# Reading an Antibody Interface: Chloroflexota L-Amino Acid Ligase C-Terminal Domain

The target is the L-amino acid ligase C-terminal domain-containing protein from Chloroflexota.

Target sequence: MILRHAIGEEVQSVERDTYAAGVMMIPIPSAGMLKAVKGVEEAEAVPLITGVEITAQLHHLLVPLPEGASYLGFIFARGDTPEAVEEAIRQAHSRLHFEIRREIPVLSMR

Starting antibody Fv, heavy chain (HC) then light chain (LC), each numbered sequentially from 1: VH: DVQLKQSGPGLVQPSQSLSITCTVSGFSLTGANMHWVRQSPGKGLEWLGVIYKRGGISYNAAFISRLTISKDNSKSQVFFKMNSLQANDTGIYYCGRLDNGRGRNYWGQGTSVTVSS VL: DIQMTQTTSSLSASLGDRVTISCRASQDIKKYLNWYQQKPDGTVKLLIYYASSLLSGVPSRFSGSGSGTDYSLTISNLEQEDIATYFCQQSYSSSLTFGGGTKLEIK

A model of the two together, with the target as the first chain:
Amino acid sequence: MILRHAIGEEVQSVERDTYAAGVMMIPIPSAGMLKAVKGVEEAEAVPLITGVEITAQLHHLLVPLPEGASYLGFIFARGDTPEAVEEAIRQAHSRLHFEIRREIPVLSMR
Amino acid sequence: DVQLKQSGPGLVQPSQSLSITCTVSGFSLTGANMHWVRQSPGKGLEWLGVIYKRGGISYNAAFISRLTISKDNSKSQVFFKMNSLQANDTGIYYCGRLDNGRGRNYWGQGTSVTVSS
Amino acid sequence: DIQMTQTTSSLSASLGDRVTISCRASQDIKKYLNWYQQKPDGTVKLLIYYASSLLSGVPSRFSGSGSGTDYSLTISNLEQEDIATYFCQQSYSSSLTFGGGTKLEIK
Repeated sequence: MILRHAIGEEVQSVERDTYAAGVMMIPIPSAGMLKAVKGVEEAEAVPLITGVEITAQLHHLLVPLPEGASYLGFIFARGDTPEAVEEAIRQAHSRLHFEIRREIPVLSMR
Repeated sequence: DVQLKQSGPGLVQPSQSLSITCTVSGFSLTGANMHWVRQSPGKGLEWLGVIYKRGGISYNAAFISRLTISKDNSKSQVFFKMNSLQANDTGIYYCGRLDNGRGRNYWGQGTSVTVSS
Repeated sequence: DIQMTQTTSSLSASLGDRVTISCRASQDIKKYLNWYQQKPDGTVKLLIYYASSLLSGVPSRFSGSGSGTDYSLTISNLEQEDIATYFCQQSYSSSLTFGGGTKLEIK
């Protein structure tokens, strides 16, 4: 089962001296086993993106916030304005596809 | 200084294969996405595909059945091979680094390809 | 695929003129729109990225504008060296597409 994460996640951006920078902590959209990640290189290719880092491990159980304490990864951008940076991050996020399979979950979580 | 130097044939017979090598200098292929674009009288500029810095490849769907892109990071070379050329494949074929931020947009000199019939 | 349309294929103007070249996308491309200049010798150079951001070293007489589906390139105070074909290109999709080009001639 492939779950596509929707627009609306918090994007943090700031304007400094001569540039703006931003980061998204990629939220876990649903509980389950992470089976695949697609689109990382496509996401990195979005203009203004400086990095896409997937920190979630394949074949590990995902637990969304607030019950969990982790993210799927991070998206970083730098550009001329906060608006451009935020749009770049959202575009990069839209190119990522996390395949999450539901599992019988509960007893393995503490 | 950044250079993208293309080698390859000028004249190709119908149904033959086209091979072009793009040799880069001034940057590392491990830090760049490398694109192929052609320019033809009938279709103008057409994106053909990309090989990403990490080695992933995406093709224009219209070409996926006959196009192969690869690279050798240690030789700073990107390879383009297209099979089954026809007359409408006549045009100029470019390799390019099309990273639009921070001025990293560089094009090779182009390889003129004529498919005679 | 996202279709990019430049309805004007050829444009003649006088030195010193202001010219505007238009580009339309088949869908909202969120300002992921680039402008390229191709000189008669075939050399291609990026002028503008993200609809309006001027690349370092490009003369300030070049400017870009637009949003959504409609974009334009403006050249103020046209000079002889501006004889070229101008292409728009979207990078909203990872599958890139180009406009048909607008050839600019000086008369």

Every structure and every outcome below is computed at the binding interface, not measured in a laboratory.

## CDR-H2 and CDR-H3

Problem: Can HC G56K, a change in CDR-H2, be regarded as beneficial for engagement of the target?

Solution: No, it is predicted to be inconsequential, so the starting design remains the current lead. HC Gly56 gives a backbone hydrogen bond to the target's Glu41. Lys56 loses that bond but lies against Glu41 and forms a salt bridge with the target's Glu42. Meanwhile HC Arg54 loses its backbone bond to Glu41 and its packing there, and LC Lys30 leaves the target's Glu87. The new charge pair probably just offsets these losses.

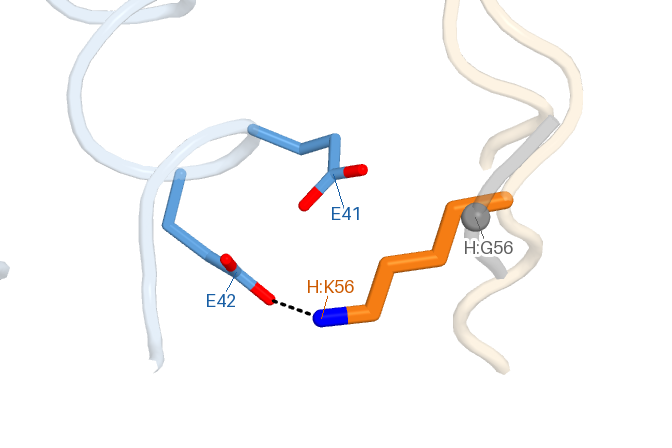
Close-up of HC G56K beside the target's Glu41 and Glu42, with the old side chain in gray, the new one in orange and the target's residues in blue. Throughout, dashed lines are the polar contacts of just the one model drawn; a bond that most other predictions lack is treated as absent in the text.

Problem: We would like to know, if possible, whether the design combining HC R102F (CDR-H3) with LC Y92Q and S94T (both CDR-L3) should be considered a downgrade from the current lead.

Solution: No, it is a predicted upgrade and becomes the current lead. HC Arg102 sits near the target's Arg78, a like charge, whereas Phe102 rests against the target's Leu48, Ile49 and Thr50. LC Gln92 keeps the backbone hydrogen bonds to the target's Gln91 and Arg95, trading ring packing on Gln91 for a side-chain hydrogen bond to it. LC Thr94 still meets Glu42 and adds Arg95. Relief from the like charge may contribute, but the three changes are not separated.

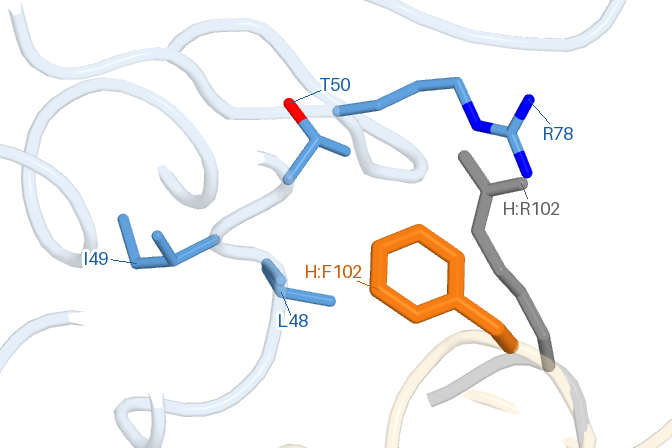
Close-up of HC R102F with the target's Leu48, Ile49, Thr50 and Arg78.

## The Light Chain, with CDR-H1 and CDR-H2

Problem: Is the design with HC G55T (CDR-H2), HC F102W (CDR-H3) and LC Y32H (CDR-L1) harmful or helpful?

Solution: Harmful, apparently, by prediction; the current lead stays. HC Gly55 gives a backbone hydrogen bond to the target's Glu41, and Thr55 has only marginal contact. HC Trp102 keeps Leu48 and Thr50 and gains Arg78, but loses Ile49. LC Tyr32 contacts Val46, Pro47, Glu87 and Gln91 and bonds to the backbone of Glu87 and Ala88; His32 retains only Glu87 and Gln91. New LC contacts from Tyr49, Tyr50 and Ser91 do not rescue the design. The smaller His ring may cover less of the target, though the loss belongs to the trio.

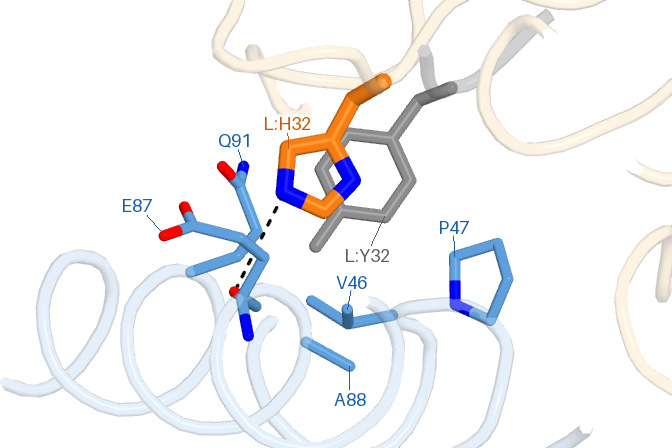
Close-up of LC Y32H with the target's Val46, Pro47, Glu87, Ala88 and Gln91.

Problem: Explain whether the LC Y49W variant, a framework change, gains or loses affinity for the target compared with the current lead.

Solution: Neither; predicted affinity is conserved, and the lead is unchanged. Tyr49 and Trp49 both lie against the target's Leu48. Elsewhere, LC Lys30 loses its contact with Glu87 and LC Ser53 its hydrogen bond to Asp80. Since one large aromatic ring replaces another, the similar result is perhaps unsurprising.

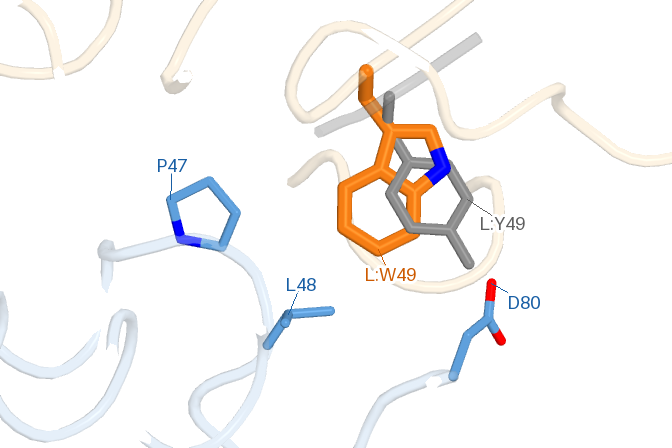
Close-up of LC Y49W with the target's Pro47, Leu48 and Asp80.

Problem: I wonder if you could help me understand the effect of HC N33Y (CDR-H1), made together with LC S91D and S93Y (both CDR-L3), on how well the binder recognises the target.

Solution: Predicted recognition suffers, and the current lead is kept. HC Asn33 only grazes the target's Ala45, while Tyr33 covers Glu44 and Ala45 and its side chain bonds to the backbone of Glu44. LC Asp91, however, lacks the backbone hydrogen bond that Ser91 makes to Arg95, and HC Gly55 loses its own to Glu41. LC residue 93 has slight contact with Arg95 before and after. The lost backbone bonds may outweigh what Tyr33 adds, but the changes are not tested apart.

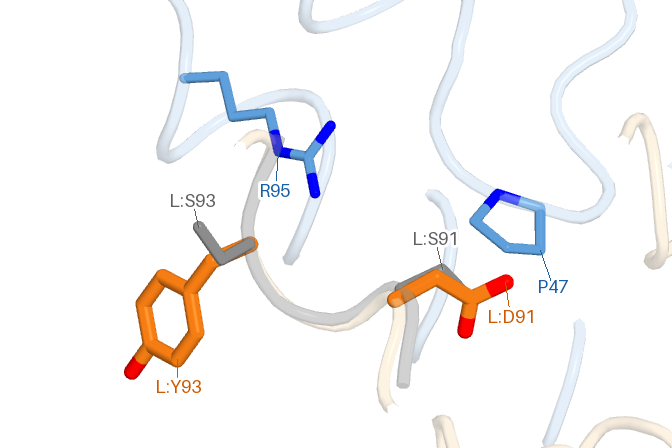
Close-up of LC S91D and S93Y with the target's Pro47 and Arg95.

Problem: Would you be so kind as to tell me whether the variant with HC R54Q (CDR-H2), LC Y32R (CDR-L1) and LC Y50F (CDR-L2) binds the target more tightly or more loosely than the current lead does?

Solution: Far more loosely, by prediction; the lead stands. HC Arg54 contacts Glu41, with a backbone hydrogen bond as well, and forms a salt bridge with Glu44. Gln54 keeps the Glu41 packing and only a hydrogen bond to Glu44. LC Arg32 gains a salt bridge with Glu87 but gives up Tyr32's contacts with Val46 and Pro47. LC Phe50 spreads from Ala84 to Glu83 and Glu87 too. Other new charge pairs appear, from HC Lys53 to Glu44 and LC Lys31 to Glu83, so the contacts do not account for so large a drop.

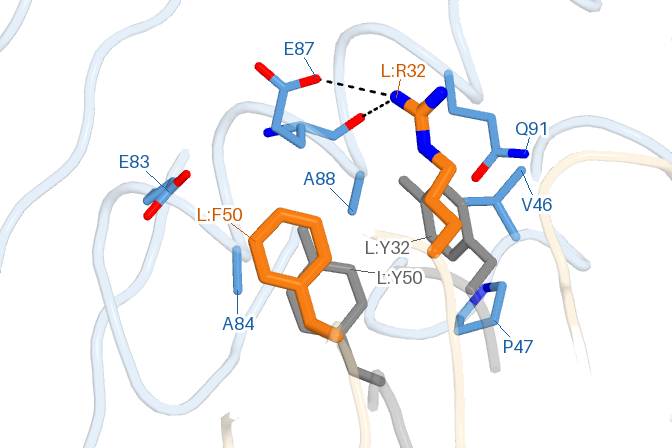
Close-up of LC Y32R and Y50F with the target's Val46, Pro47, Glu83, Ala84, Glu87, Ala88 and Gln91.

## The Tip of CDR-H2 and Its Neighbours

Problem: Can HC R54G (CDR-H2), combined with HC G101N and F102H (both CDR-H3), be regarded as beneficial for engagement of the target?

Solution: No, it is predicted to be strongly detrimental, and the current lead remains. The modelled complex is too uncertain for new contacts to be read. What is at stake is Arg54's salt bridge with the target's Glu44 and contact with Glu41, and Phe102's packing against Leu48, Ile49 and Thr50; Gly101 contributes little. Glycine has no side chain to pair with Glu44, a plausible part of the loss, although three changes share it.

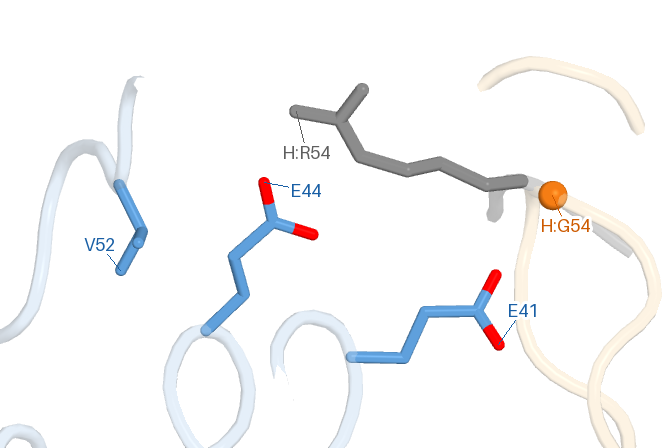
Close-up of HC R54G with the target's Glu41, Glu44 and Val52.

Problem: We would like to know, if possible, whether the design with HC R54I, G55A and G56M, three neighbouring changes in CDR-H2, should be considered a downgrade from the current lead.

Solution: Yes, a large predicted downgrade, so the lead is not replaced. All three original residues give backbone hydrogen bonds to the target's Glu41, and Arg54 also pairs with Glu44. No trustworthy placement emerges for the new side chains. An uncharged Ile54 cannot replace that salt bridge, which may matter here, but the share of each change is unknown.

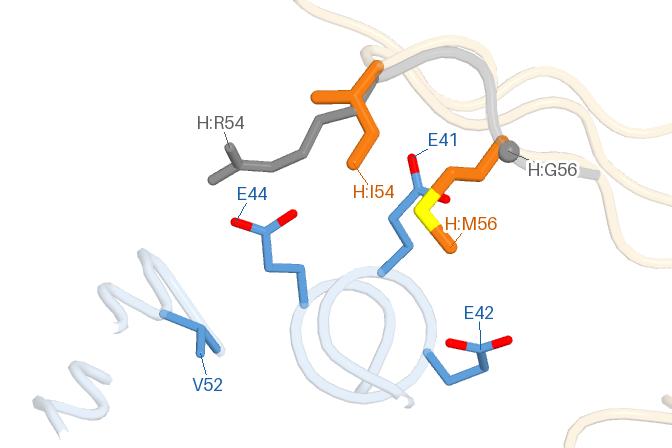
Close-up of HC R54I and G56M, laid onto the earlier design's pose, with the target's Glu41, Glu42, Glu44 and Val52.

Problem: Is LC S93N, a change in CDR-L3, harmful or helpful?

Solution: Neither, apparently; the prediction is about level and the current lead continues. Ser93 and Asn93 alike make only slight contact with the target's Arg95. Elsewhere, the side chain of HC Arg54 gains a hydrogen bond to the backbone of Val52. One small polar residue replaces another at the margin of the interface, which probably explains the small effect.

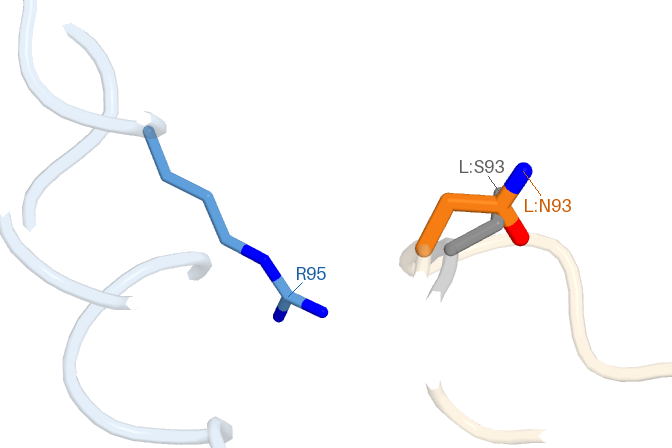
Close-up of LC S93N with the target's Arg95.

Problem: Explain whether the variant with HC R54P and G56Q (both CDR-H2) and LC Y50H (CDR-L2) gains or loses affinity for the target compared with the current lead.

Solution: It loses affinity, by a wide predicted margin, and the lead is retained. The new arrangement cannot be read with confidence. In the lead, Arg54 holds Glu41 and Glu44, Gly56 gives a backbone hydrogen bond to Glu41, and LC Tyr50 covers Ala84. Proline brings no charge to meet Glu44, one likely weakness among three simultaneous changes.

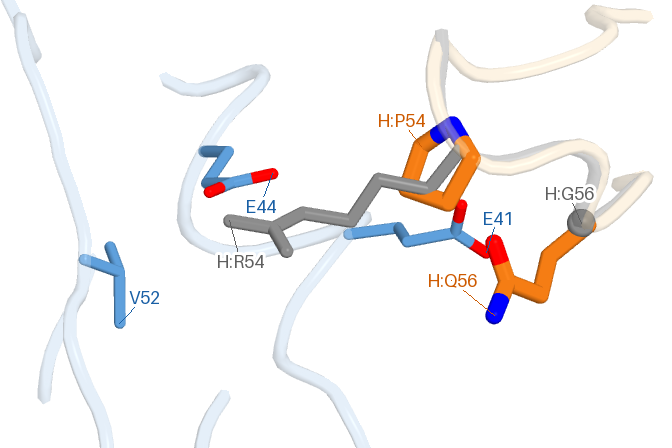
Close-up of HC R54P and G56Q, laid onto the earlier design's pose, with the target's Glu41, Glu44 and Val52.

Problem: I wonder if you could help me understand the effect of HC R54W (CDR-H2), HC F102L (CDR-H3) and LC Y32H (CDR-L1), made together, on how well the binder recognises the target.

Solution: Predicted recognition suffers badly, and the current lead holds. Again the modelled pose is too doubtful to show what the new residues do. The originals meet three areas: Arg54 at Glu41 and Glu44, Phe102 at Leu48 to Thr50, and LC Tyr32 around Pro47, Glu87 and Gln91. Trp54 is large but uncharged, so bulk probably does not substitute for the salt bridge; the other two changes may also contribute.

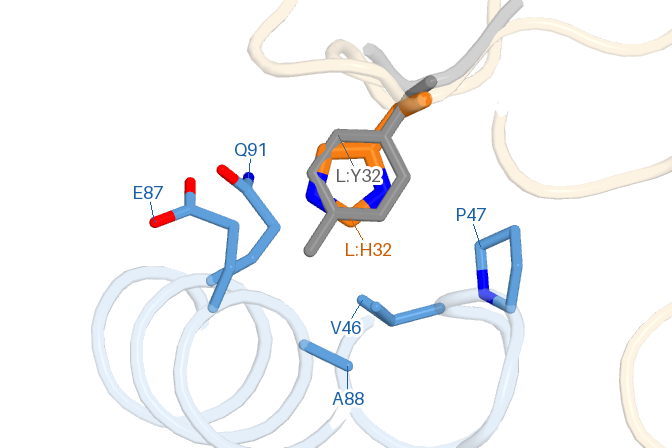
Close-up of LC Y32H with the target's Val46, Pro47, Glu87, Ala88 and Gln91.

Problem: Would you be so kind as to tell me whether the variant with HC F102L (CDR-H3), LC Y32R (CDR-L1) and LC Y49E (framework) binds the target more tightly or more loosely than the current lead does?

Solution: Much more loosely, by prediction, so the lead survives. This time HC Arg54 is untouched, yet the pose is still unreliable. The change removes Phe102 from Leu48, Ile49 and Thr50, Tyr32 from its pocket of contacts, and Tyr49 from Leu48. A charged Glu49 is probably a poor partner for nonpolar Leu48, though nothing here isolates it.

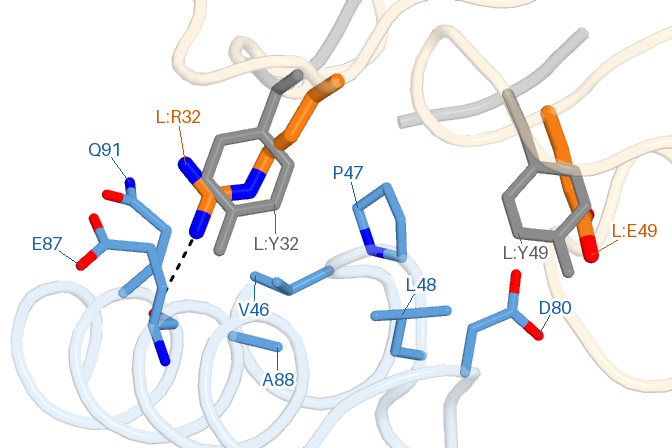
Close-up of LC Y32R and Y49E with the target's Val46, Pro47, Leu48, Asp80, Glu87, Ala88 and Gln91.

## CDR-L1, CDR-L2 and CDR-L3

Problem: Can LC S91E, a change in CDR-L3, be regarded as beneficial for engagement of the target?

Solution: Yes, it is predicted to be beneficial, and it becomes part of the current lead. Ser91 gives a backbone hydrogen bond to the target's Arg95. Glu91 keeps it and adds side-chain contact with Pro47, while LC Ser53 loses its hydrogen bond to Asp80. The longer side chain probably helps by reaching Pro47. As the only change, S91E can be credited with the gain.

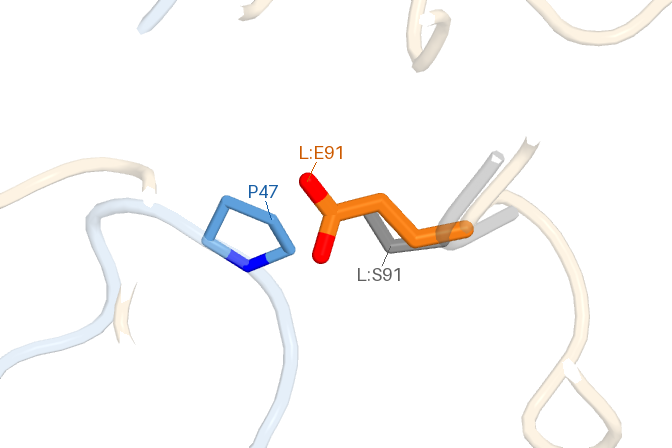
Close-up of LC S91E with the target's Pro47.

Problem: We would like to know, if possible, whether the LC Y50H variant, changed in CDR-L2, should be considered a downgrade from the current lead.

Solution: No, essentially a lateral move by prediction, and the lead is unchanged. Tyr50 covers the target's Ala84, whereas His50 has no lasting contact. HC Arg54 gains a side-chain hydrogen bond to the backbone of Val52. Contact with a residue as small as Ala84 may simply be worth little here.

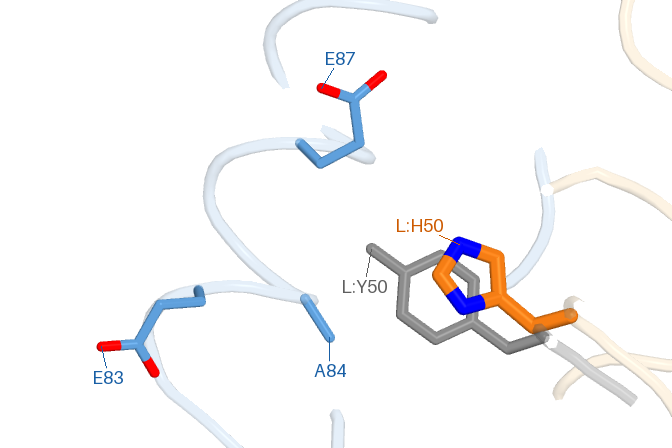
Close-up of LC Y50H with the target's Glu83, Ala84 and Glu87.

Problem: Is the design with LC Y32F (CDR-L1) and LC Q92Y and T94I (both CDR-L3) harmful or helpful?

Solution: Helpful, apparently, by prediction; it becomes the current lead. Phe32 gives up Tyr32's side-chain hydrogen bonds to the backbone of Glu87 and Ala88, and contact with Val46, but lies against Pro47, Glu87, Ala88 and Gln91. Tyr92 keeps the backbone bonds to Gln91 and Arg95 and sets its ring on Gln91. Ile94 touches Glu42 and Arg95, and LC Ser53 regains its bond to Asp80. The added nonpolar surface may drive the gain, which the three changes share.

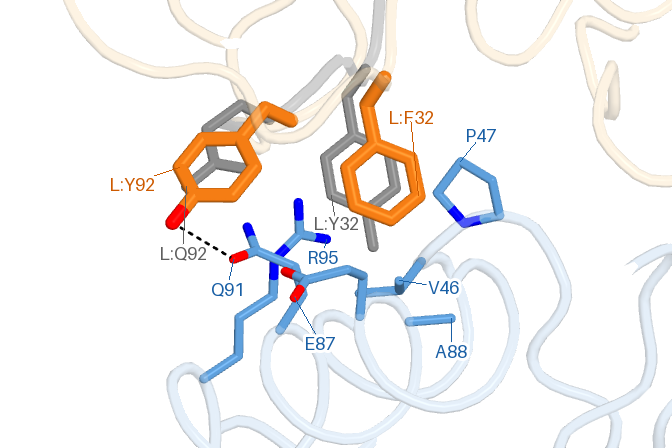
Close-up of LC Y32F and Q92Y with the target's Val46, Pro47, Glu87, Ala88, Gln91 and Arg95.

Problem: Explain whether the variant with HC N100T (CDR-H3), LC F32Y (CDR-L1) and LC Y92Q (CDR-L3) gains or loses affinity for the target compared with the current lead.

Solution: It loses affinity, by prediction, and the lead stays. Tyr32 recovers the bonds to the backbone of Glu87 and Ala88 but loses its packing on Ala88. Gln92 swaps ring contact with Gln91 for a hydrogen bond, and LC Ser53 drops Asp80. HC Thr100 merely brushes Pro47, where Asn100 has no lasting contact. The extra polar bonds perhaps do not repay the lost aromatic packing, but this trio alone cannot settle which change matters.

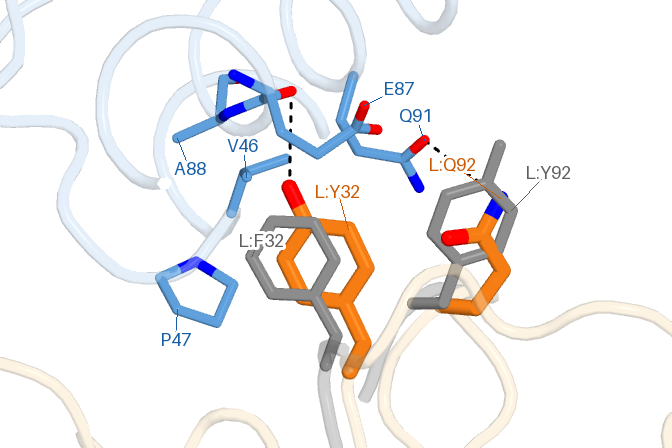
Close-up of LC F32Y and Y92Q with the target's Val46, Pro47, Glu87, Ala88 and Gln91.

## CDR-H3 and the Surrounding Loops

Problem: I wonder if you could help me understand the effect of HC N100T alone, in CDR-H3, on how well the binder recognises the target.

Solution: Predicted recognition looks essentially the same, and the current lead is kept. Thr100 makes the same faint contact with Pro47 as in the previous design, probably too little to matter. The previous loss therefore more likely lies with LC F32Y and Y92Q, together or singly.

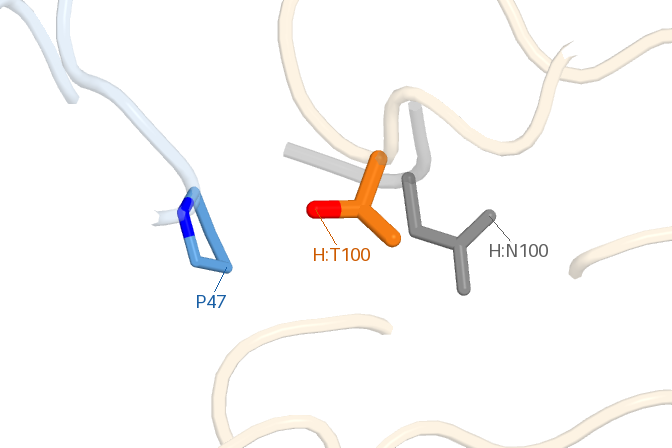
Close-up of HC N100T with the target's Pro47.

Problem: Would you be so kind as to tell me whether the variant with HC Y52N (CDR-H2), HC F102Y (CDR-H3) and LC Y50T (CDR-L2) binds the target more tightly or more loosely than the current lead does?

Solution: Far more loosely, by prediction, and the lead is not displaced. No dependable pose shows the new contacts. In the lead, HC Tyr52 covers Glu41, Glu42 and Ala45, Phe102 meets Leu48 and Thr50, and LC Tyr50 touches Ala84 and bonds to Glu83. Asn52 is smaller and lacks an aromatic ring, so it probably covers less, but the blame cannot be divided.

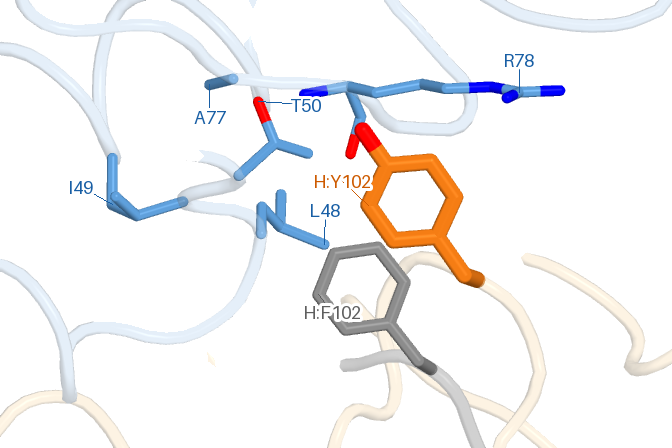
Close-up of HC F102Y with the target's Leu48, Ile49, Thr50, Ala77 and Arg78.

## The Best Design and What This Target Wants

The best design overall is the lead formed by LC Y32F, Q92Y and T94I on top of S91E. Relative to the start it carries HC R102F and LC Y32F, S91E and S94I, with LC Tyr92 restored. It is predicted to be far better than the start, though its modelled interface is only moderately confident.

Final sequence: VH: DVQLKQSGPGLVQPSQSLSITCTVSGFSLTGANMHWVRQSPGKGLEWLGVIYKRGGISYNAAFISRLTISKDNSKSQVFFKMNSLQANDTGIYYCGRLDNGFGRNYWGQGTSVTVSS VL: DIQMTQTTSSLSASLGDRVTISCRASQDIKKFLNWYQQKPDGTVKLLIYYASSLLSGVPSRFSGSGSGTDYSLTISNLEQEDIATYFCQQEYSISLTFGGGTKLEIK

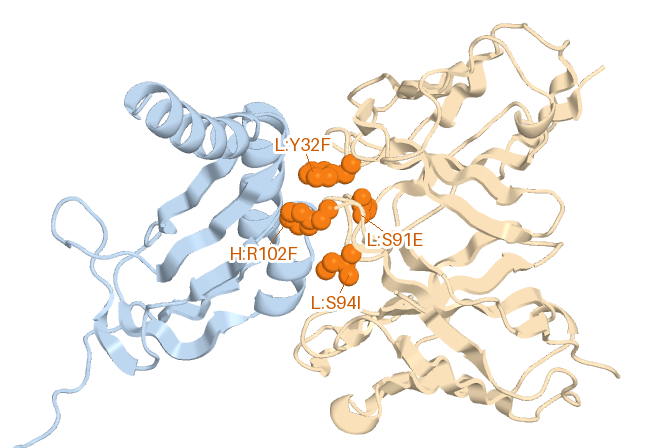
The whole final complex, with the target in pale blue, the binder in pale orange and the side chains that differ from the start as orange spheres.

The predictions favor a binder that treats the target's surface as two kinds of ground. Around Glu41, Glu42 and Glu44, they favor a positive charge at HC 54: every design that replaces Arg54 falls far behind, though always alongside other changes. HC Tyr52 offers a broad ring there, and Gly55 and Gly56 supply backbone hydrogen bonds. Gly56 tolerates Lys on its own in the starting design; Gly55 is changed only in losing groups.

Around Leu48 and Thr50, an aromatic, uncharged HC 102 looks best. Phe arrives in a winning group, while Trp, His, Leu and Tyr appear only in losing ones, so the preference for Phe is suggestive rather than proven.

On the light chain, position 32 favors a flat nonpolar ring against Pro47, Glu87, Ala88 and Gln91; His and Arg there appear only in losing groups. Position 91 favors Glu, the clearest single lesson, since it wins alone, whereas the shorter Asp sits in a losing group. Tyr at 92 and Ile at 94 belong to the best design, but their separate worth is unresolved.

Some positions promise little: LC S93N, LC Y49W, LC Y50H and HC N100T each leave the prediction about level. Above all, the predictions advise against giving up the charge at HC 54, and against assuming that an added hydrogen bond or salt bridge must improve the whole.